# Reshaping a nanobody against a bAvd family protein

The target is a diversity-generating retroelement protein of the bAvd family, from the FCB group of bacteria, and the sequence may cover just one domain.

Target: MRDFKTLDIWKRGISLSKMIYVLSREFPAEEKFGLQSQIRRAATSIPINIAEGCGRDSLKDFAHFIHIAEGSASELECELIIAVELGFITDYQATPLIEEISQIRKMMNSYKIKIQDTLSLKKKKSFEQDS

Starting nanobody: EVQLVESGGGLVQPGGSLRLSCAASGRIGDIISSGWYRQAPGKGRELVAGILSDNISTGYADSVKGRFTISRDNAKNTLYLQMNSLRPEDTAVYYCAFNIKRRGGSGSGSYDYWGQGTLVTVSS

Backbone model:
């Protein structure tokens, strides 16, 4: 099992979640169970799913949970855009977060590719050992 | 009350550099975010850059990426914009903005504060 606390994608996911809580704290009170709740859930799902994947025994499961985290990153970006369109935040507030989401997404994709390469090498090695 | 004063604008040749400053004074609460906008004559106001309370999370309009750098000095409550490789298209009045959570007020929320602007002219 992997220690998720050593992964840059997890560390940056935690920092991103902190900034989402700071920014969304100022949403209108009527959004407490609306967009505020939704954006916070999407943000925290990123590091949570990375940690879940690290707790799994198989590389396939690890890649699957990274893929789920990527989906949460896409949802989060959409929710930030919605928040700007609704006037809950301004574009100068959202742009740094959207940039960070893009960077985290690129890193998660890189990890997913490394896992697939490892799985392909294991499959190739097993085939070459075929009696 | 919060007051924002921009400075550092002026006339510069294409390819030159300028550093804009925006000093915040008055009854400053928790700064949530800060940013720069610009408005060219006869045009709408457009985003240039933003920076969050961690002073690390930054974002830029595509037109300025790689040429401009936003930063903030929390001790001085001063926002900066380092503008390099300036082009005639960068000519505009530049405005700073701070989003601040006021202390001691009733009710929740934060407020946007805007400066009066500083003119940047890029011309040969």
């Amino acid at each position: 099992m992997r220690d998720f606390k050593t992964l840059d994608i997890w560390k940056r996911g935690i920092s991103l979640s902190k900034m989402i809580y700071v920014l969304s704290r100022e949403f209108p009170a009527e959004e407490k169970f609306g967009l505020q709740s939704q954006i916070r859930r999407a943000a925290t799902s990123i590091p949570i799913n990375i940690a879940e994947g690290c707790g799994r025994d198989s590389l396939k499961d690890f890649a699957h949970f990274i893929h789920i985290a990527e989906g949460s990153a896409s949802e989060l970006e959409c929710e930030l855009i919605i928040a700007v369109e609704l006037g809950f935040i301004t574009d100068y507030q959202a742009t740094p977060l959207i940039e960070e989401i893009s960077q985290i997404r690129k890193m998660m994709n890189s990890y997913k590719i490394k896992i697939q390469d490892t799985l392909s090498l294991k499959k190739k090695k097993s085939f070459e050992q075929d009696s | 009350e919060v007051q924002l004063v921009e400075s550092g604008g002026g006339l510069v040749q294409p390819g030159g550099s300028l550093r804009l400053s925006c000093a915040a004074s008055g009854r400053i609460g928790d700064i949530i975010s800060s940013g720069w906008y610009r408005q060219a004559p006869g045009k709408g106001r457009e985003l240039v850059a933003g920076i969050l309370s961690d002073n690390i999370s930054t974002g830029y309009a595509d037109s300025v990426k790689g040429r401009f750098t936003i930063s903030r000095d929390n001790a001085k409550n001063t926002l900066y914009l380092q503008m390099n490789s300036l082009r005639p298209e960068d000519t505009a009045v530049y405005y700073c903005a701070f989003n601040i959570k006021r202390r001691g007020g009733s009710g929740s929320g934060s407020y946007d504060y805007w400066g009066q602007g500083t003119l940047v002219t890029v011309s040969s």

The site is largely helical, combining the target's M19 and E26 with its stretch from D91 to E99. Numbering runs sequentially along each chain rather than following an antibody scheme. All structures and outcomes here are computed, not measured, and real binding may differ.

Each variant is built on and compared with the current lead, initially the starting nanobody.

## S110→Y

Binder S110, in CDR3, rests against target E26. What happens to binding when the binder carries S110→Y?

Binding probably deteriorates sharply. No reliable pose emerges, perhaps because the ring needs more room than serine leaves.

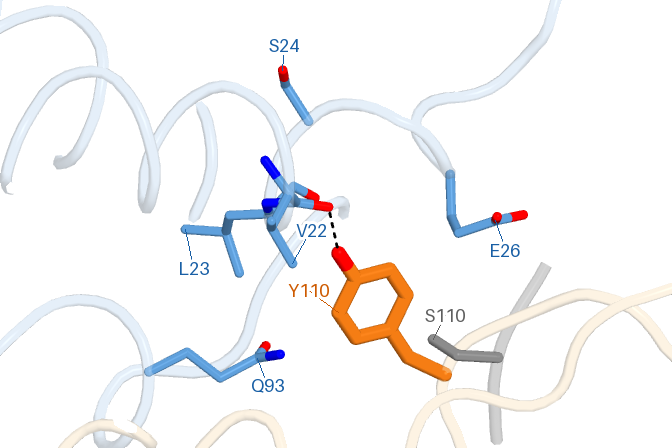
S110→Y near target V22, L23 and E26, with the old side chain gray, the new one orange and the target blue. Here and below, any dashes link polar atoms that lie close in one sampled model; the discussion ignores those that don't recur across predictions.

## S33→W + D54→W + F98→Y

Binder S33 (CDR1) touches target Y92 and hydrogen-bonds to Q93. Binder D54 (CDR2) lies against target M19, while F98 (CDR3) grazes target Y92. What consequence do these mutations have for binding?

Predicted binding becomes much weaker, and the complex is uncertain. Two tryptophans may crowd the interface, though no single mutation can be blamed.

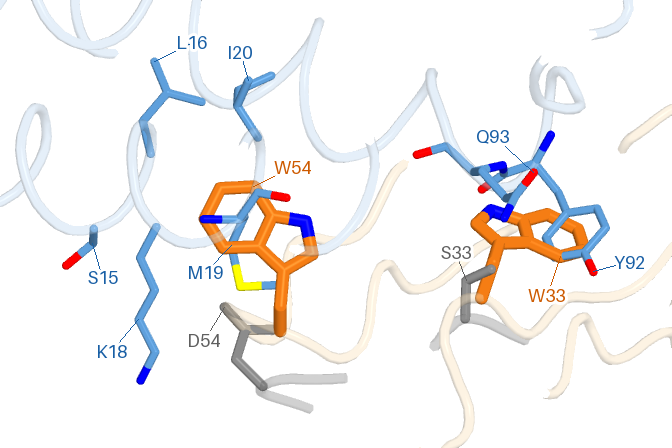
S33→W and D54→W, laid onto the earlier pose, near target M19, Y92 and Q93.

## S57→T

In CDR2, binder S57 only brushes target M19 and P96. Would S57→T be considered an affinity-maturing change?

Yes, it is predicted to mature affinity. Threonine packs against target P96, and binder Y60 gains a backbone hydrogen bond to target E99. The added methyl plausibly fills a small gap beside the proline. This variant becomes the current lead.

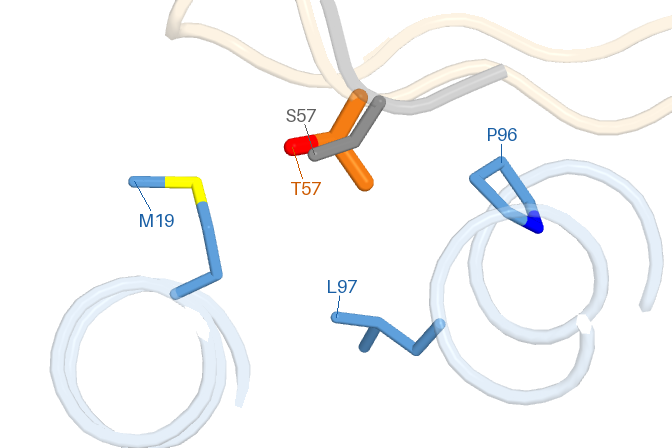
S57→T near target M19, P96 and L97.

## D112→E

Binder D112, in CDR3, hydrogen-bonds to target Y92. How does binding respond to D112→E?

It probably improves. Glutamate keeps the bond and also leans on the tyrosine, presumably thanks to its extra methylene. Binder I32 and G109 recover contacts with target E26. The mutation is carried forward.

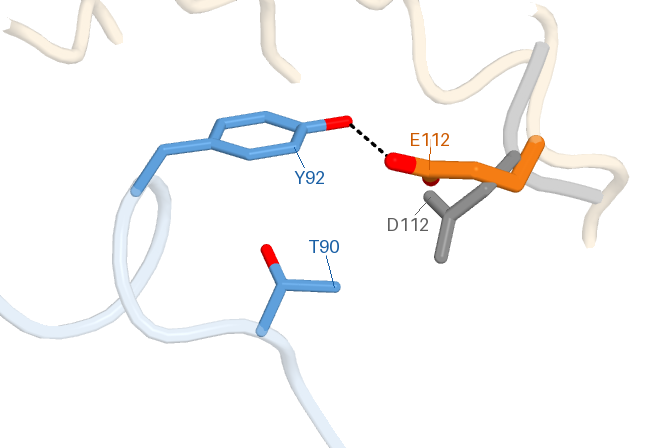
D112→E near target T90 and Y92.

## S34→I + G59→I + G107→K

Binder S34 (CDR1) skims target Y92, and G59 (CDR2) skims target T95, P96 and E99. Binder G107 (CDR3) has no lasting contact. What do these mutations do to binding?

Modelled binding becomes far weaker. I59 packs against target P96, E99 and E100, while I34 and K107 find no steady partner. The pose shifts, and binder S33 loses its hold on target Y92 and Q93. The added bulk may push the nanobody out of register.

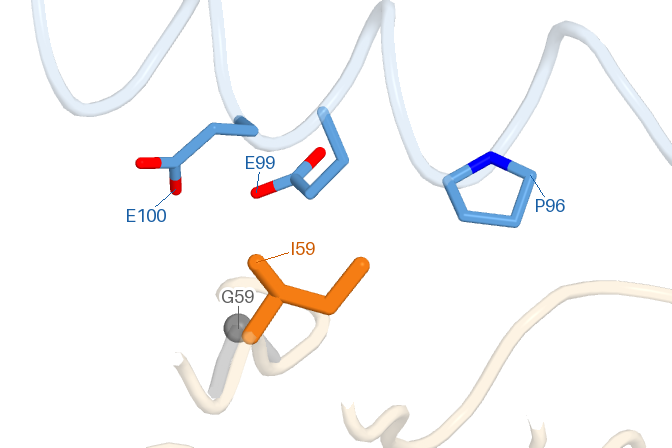
G59→I near target P96, E99 and E100, with the old binder laid onto the new pose.

## S34→Y

Binder S34 is still at the fringe of target Y92. Would S34→Y on its own mature affinity?

No, it erodes predicted affinity severely. The new ring hardly engages target Y92. Binder T57 reaches target L97, K101 nears the like-charged target R25, and Y60 loses its bond to target E99. These scattered changes suggest that bulk here disturbs the fit indirectly.

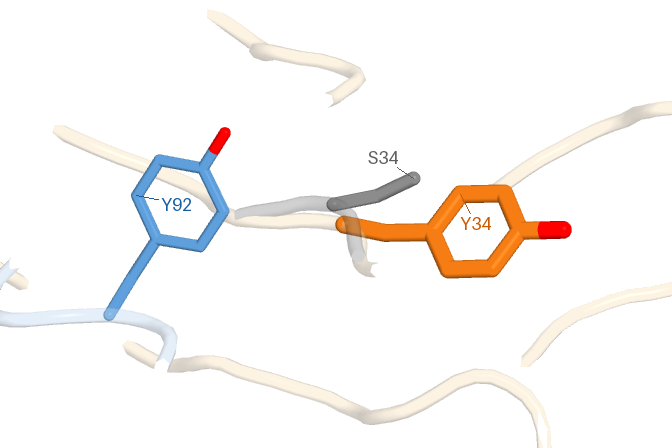
S34→Y near target Y92.

## G50→S

Binder G50, in CDR2, lies just within reach of target Y92 and P96. What happens to binding with G50→S?

It probably deteriorates greatly, with no dependable pose. Even a small side chain may be too much here, or the backbone may need glycine's flexibility.

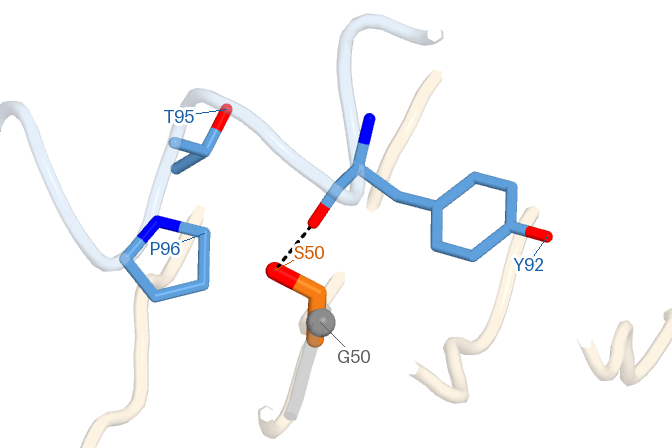
G50→S near target Y92, T95 and P96.

## I32→W + S34→R

In CDR1, binder I32 rests on target E26 and S34 grazes target Y92. What consequence does I32→W + S34→R have?

Binding is expected to become much weaker, and no convincing complex forms. Enlarging position 34 may be enough to explain this, so tryptophan's share is unknown.

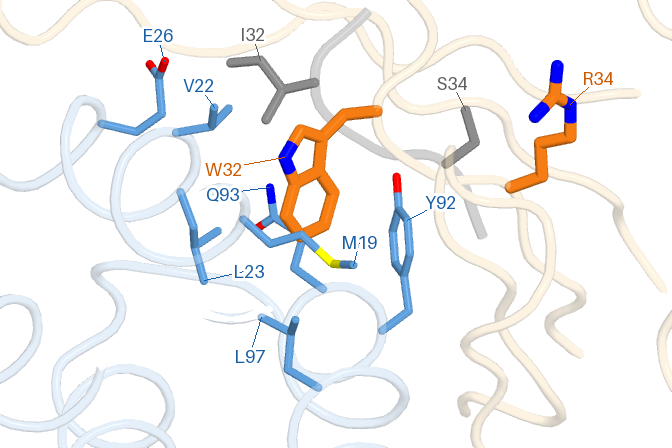
I32→W + S34→R near target V22, E26, Y92 and Q93.

## S33→A + K101→R + G109→R

Binder S33 touches target Y92 and hydrogen-bonds to Q93. In CDR3, K101 now only brushes target E26, to which G109 makes a backbone hydrogen bond. Would this combination count as affinity-maturing?

Yes, predicted affinity rises. A33 keeps the contact with target Y92 but gives up the hydrogen bond. R101 forms a salt bridge with target E26 and packs against R25 despite their shared charge. R109 scarcely meets target E26, binder S110 takes over hydrogen bonding to it, and binder I32 moves to target V22. A better polar network around the glutamate is a plausible reason, though no mutation is tested alone. All three join the current lead.

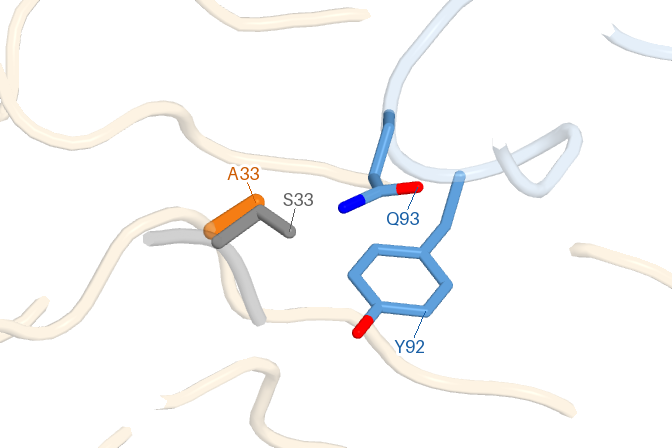
S33→A near target Y92 and Q93.

## S34→Y beside A33

Binder S34, now next to an alanine, still makes only glancing contact with target Y92. What happens to binding with S34→Y in this setting?

It probably deteriorates steeply. Tyrosine again adds little contact of its own. Binder N99 gains packing on target Y92, but I32 leaves target V22 and S110 loses its backbone bond to target E26. The ring seems to unsettle its neighbors.

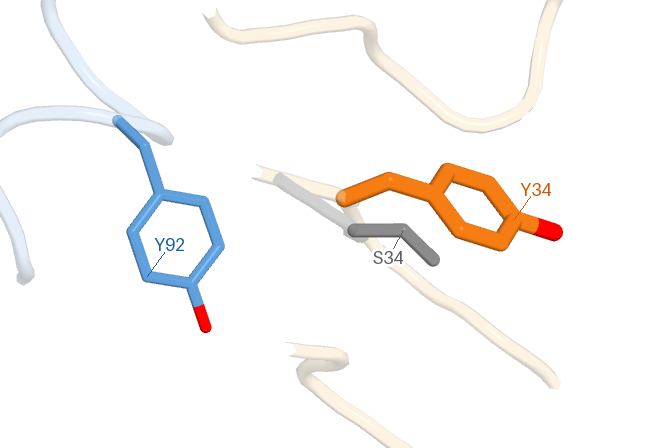
S34→Y beside target Y92.

## G50→S + R101→M

Binder G50 borders target Y92 and P96, while R101 pairs with target E26 and lies against R25. How do these mutations affect binding?

Predicted binding becomes far weaker, leaving the pose unresolved. Methionine cannot form the salt bridge, but G50→S alone had a similar effect, so the charge's importance remains open.

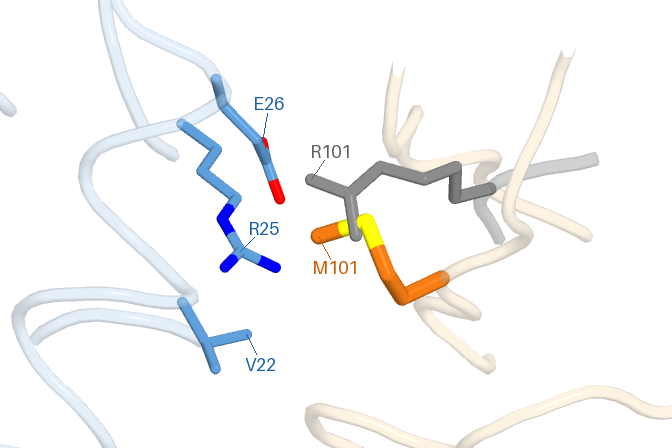
R101→M near target V22, R25 and E26.

## I32→L + S53→F

Binder I32 sits against target V22, and S53, in CDR2, skims target M19 and V22. Would I32→L + S53→F mature affinity?

Yes, according to the prediction. F53 packs on both of those hydrophobic residues, while L32 turns to target E26. Binder L52 trades target M19 for L23, T57 picks up target M19, and N99 packs on target Y92. Binder D54 loses target M19, and Y60 its bond to target E99. Better burial of the hydrophobic patch likely outweighs these losses. Both mutations are carried forward.

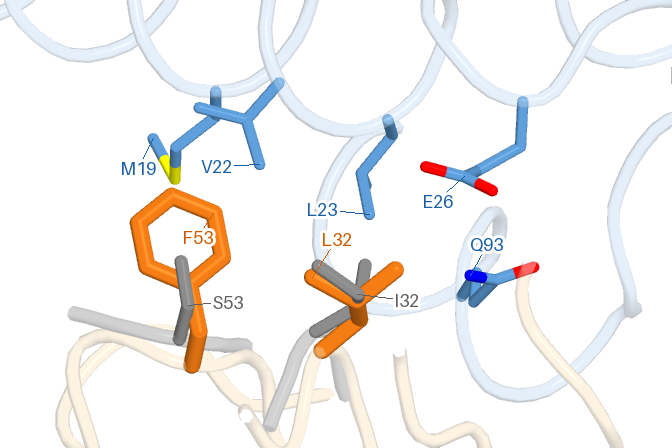
I32→L + S53→F near target M19, V22, L23 and E26.

## G35→Y

Binder G35, in CDR1, makes marginal contact with target Y92. What happens to binding when it carries G35→Y?

Binding probably deteriorates drastically, with no trustworthy pose. The binder's tyrosine may claim space that the target's tyrosine needs.

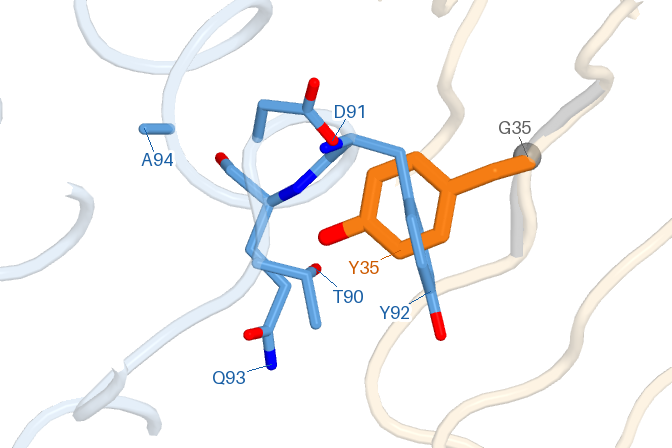
G35→Y, laid onto the earlier pose, near target D91, Y92 and Q93.

## Y111→R + E112→D

In CDR3, binder Y111 has no steady partner, whereas E112 both hydrogen-bonds to and packs against target Y92. What consequence does this pair have?

Essentially none; predicted binding is unchanged. R111 also stays unengaged, D112 keeps only the hydrogen bond, and binder R101 stops packing on target R25. The contacts do not explain why undoing an earlier gain costs nothing here. The current lead stays.

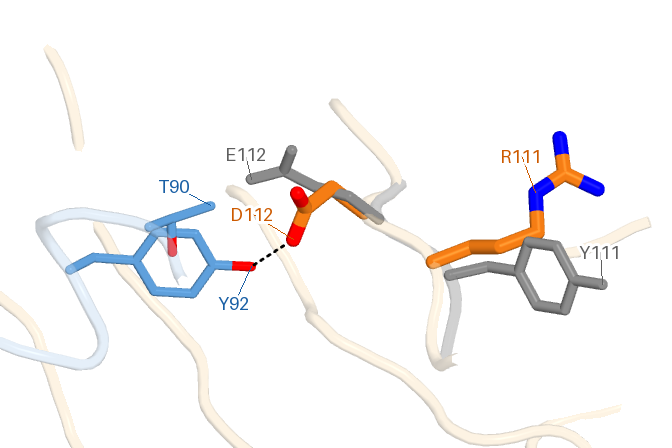
Y111→R + E112→D near target T90 and Y92.

## S108→G

Binder S108, in CDR3, brushes target R25 and E26. Would S108→G be an affinity-maturing change?

No, computed affinity stays about flat. Glycine makes no lasting contact, and binder R101 no longer packs on target R25, suggesting that both contacts are dispensable. The mutation is not kept.

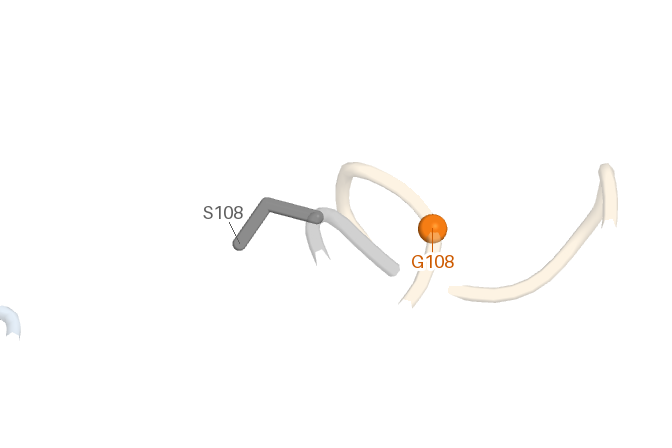
S108→G, with the old binder laid onto the new pose and no target residue close enough to draw.

## F53→L

Binder F53 covers target M19 and V22. How does binding respond to F53→L?

It probably deteriorates. Leucine only grazes target M19, and binder L52 loses target L23. Hydrophobicity alone seems insufficient: like serine before it, leucine lacks the ring's reach across the patch.

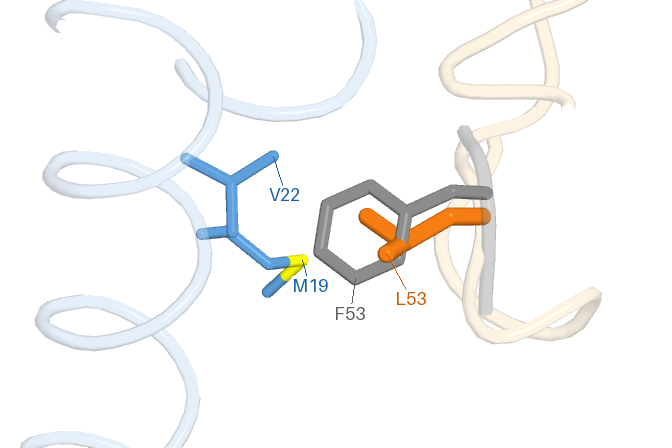
F53→L near target M19 and V22.

## T57→S + R101→W

Binder T57 packs against target M19 and P96, and R101 touches target R25 while pairing with E26. What consequence does T57→S + R101→W have?

Modelled binding becomes much weaker. S57 barely reaches its former partners. W101 lies against target R25 and E26 without a salt bridge, and binder S110 loses its backbone bond to target E26. Either mutation could contribute.

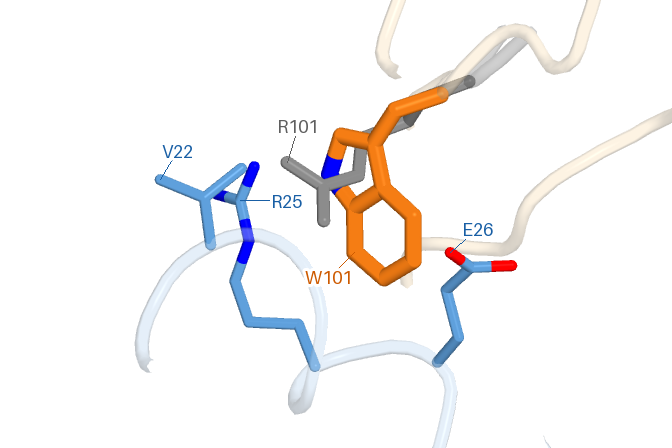
R101→W near target V22, R25 and E26.

## What this target wants from a binder

The best design carries I32→L + S33→A + S53→F + S57→T + K101→R + G109→R + D112→E. It has a confidently modelled interface and is predicted to bind far better than the starting nanobody.

Final nanobody: EVQLVESGGGLVQPGGSLRLSCAASGRIGDILASGWYRQAPGKGRELVAGILFDNITTGYADSVKGRFTISRDNAKNTLYLQMNSLRPEDTAVYYCAFNIRRRGGSGSRSYEYWGQGTLVTVSS

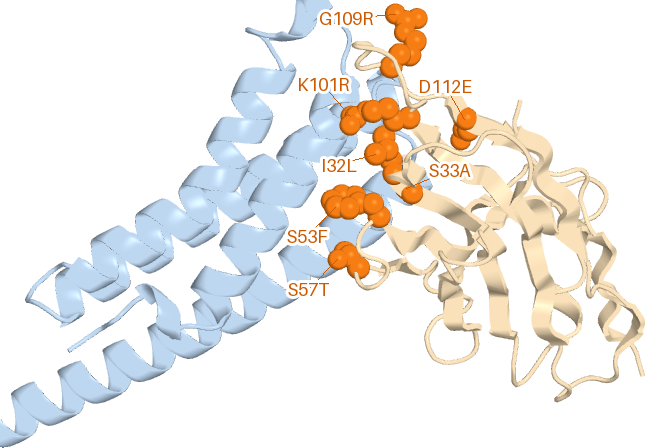
The final complex, with the target pale blue, the binder pale orange and side chains that differ from the start as orange spheres.

The predictions favor covering the target's hydrophobic M19, V22, L23, P96 and L97 with CDR2: leucine at binder position 52, an aromatic ring at 53 and threonine at 57. At target E26, they favor binder R101 for a salt bridge, a small hydrogen-bonding S110 and an aliphatic residue at 32, although the arginine's value is never isolated.

Target Y92 is surrounded by binder A33, A97, N99 and an acid at 112, where glutamate has an edge in one comparison. Binder N99 also hydrogen-bonds to target Q93. In the framework, binder Y37 and L47 hold target D91 and Y92, and K65 pairs with target E99; these three are never varied.

The predictions disfavor larger side chains at binder positions 34, 35 and 50, all bordering target Y92, and a bulky ring at 110. A light contact does not always mean spare room: position 53 rewards a ring, while these positions appear to need small residues.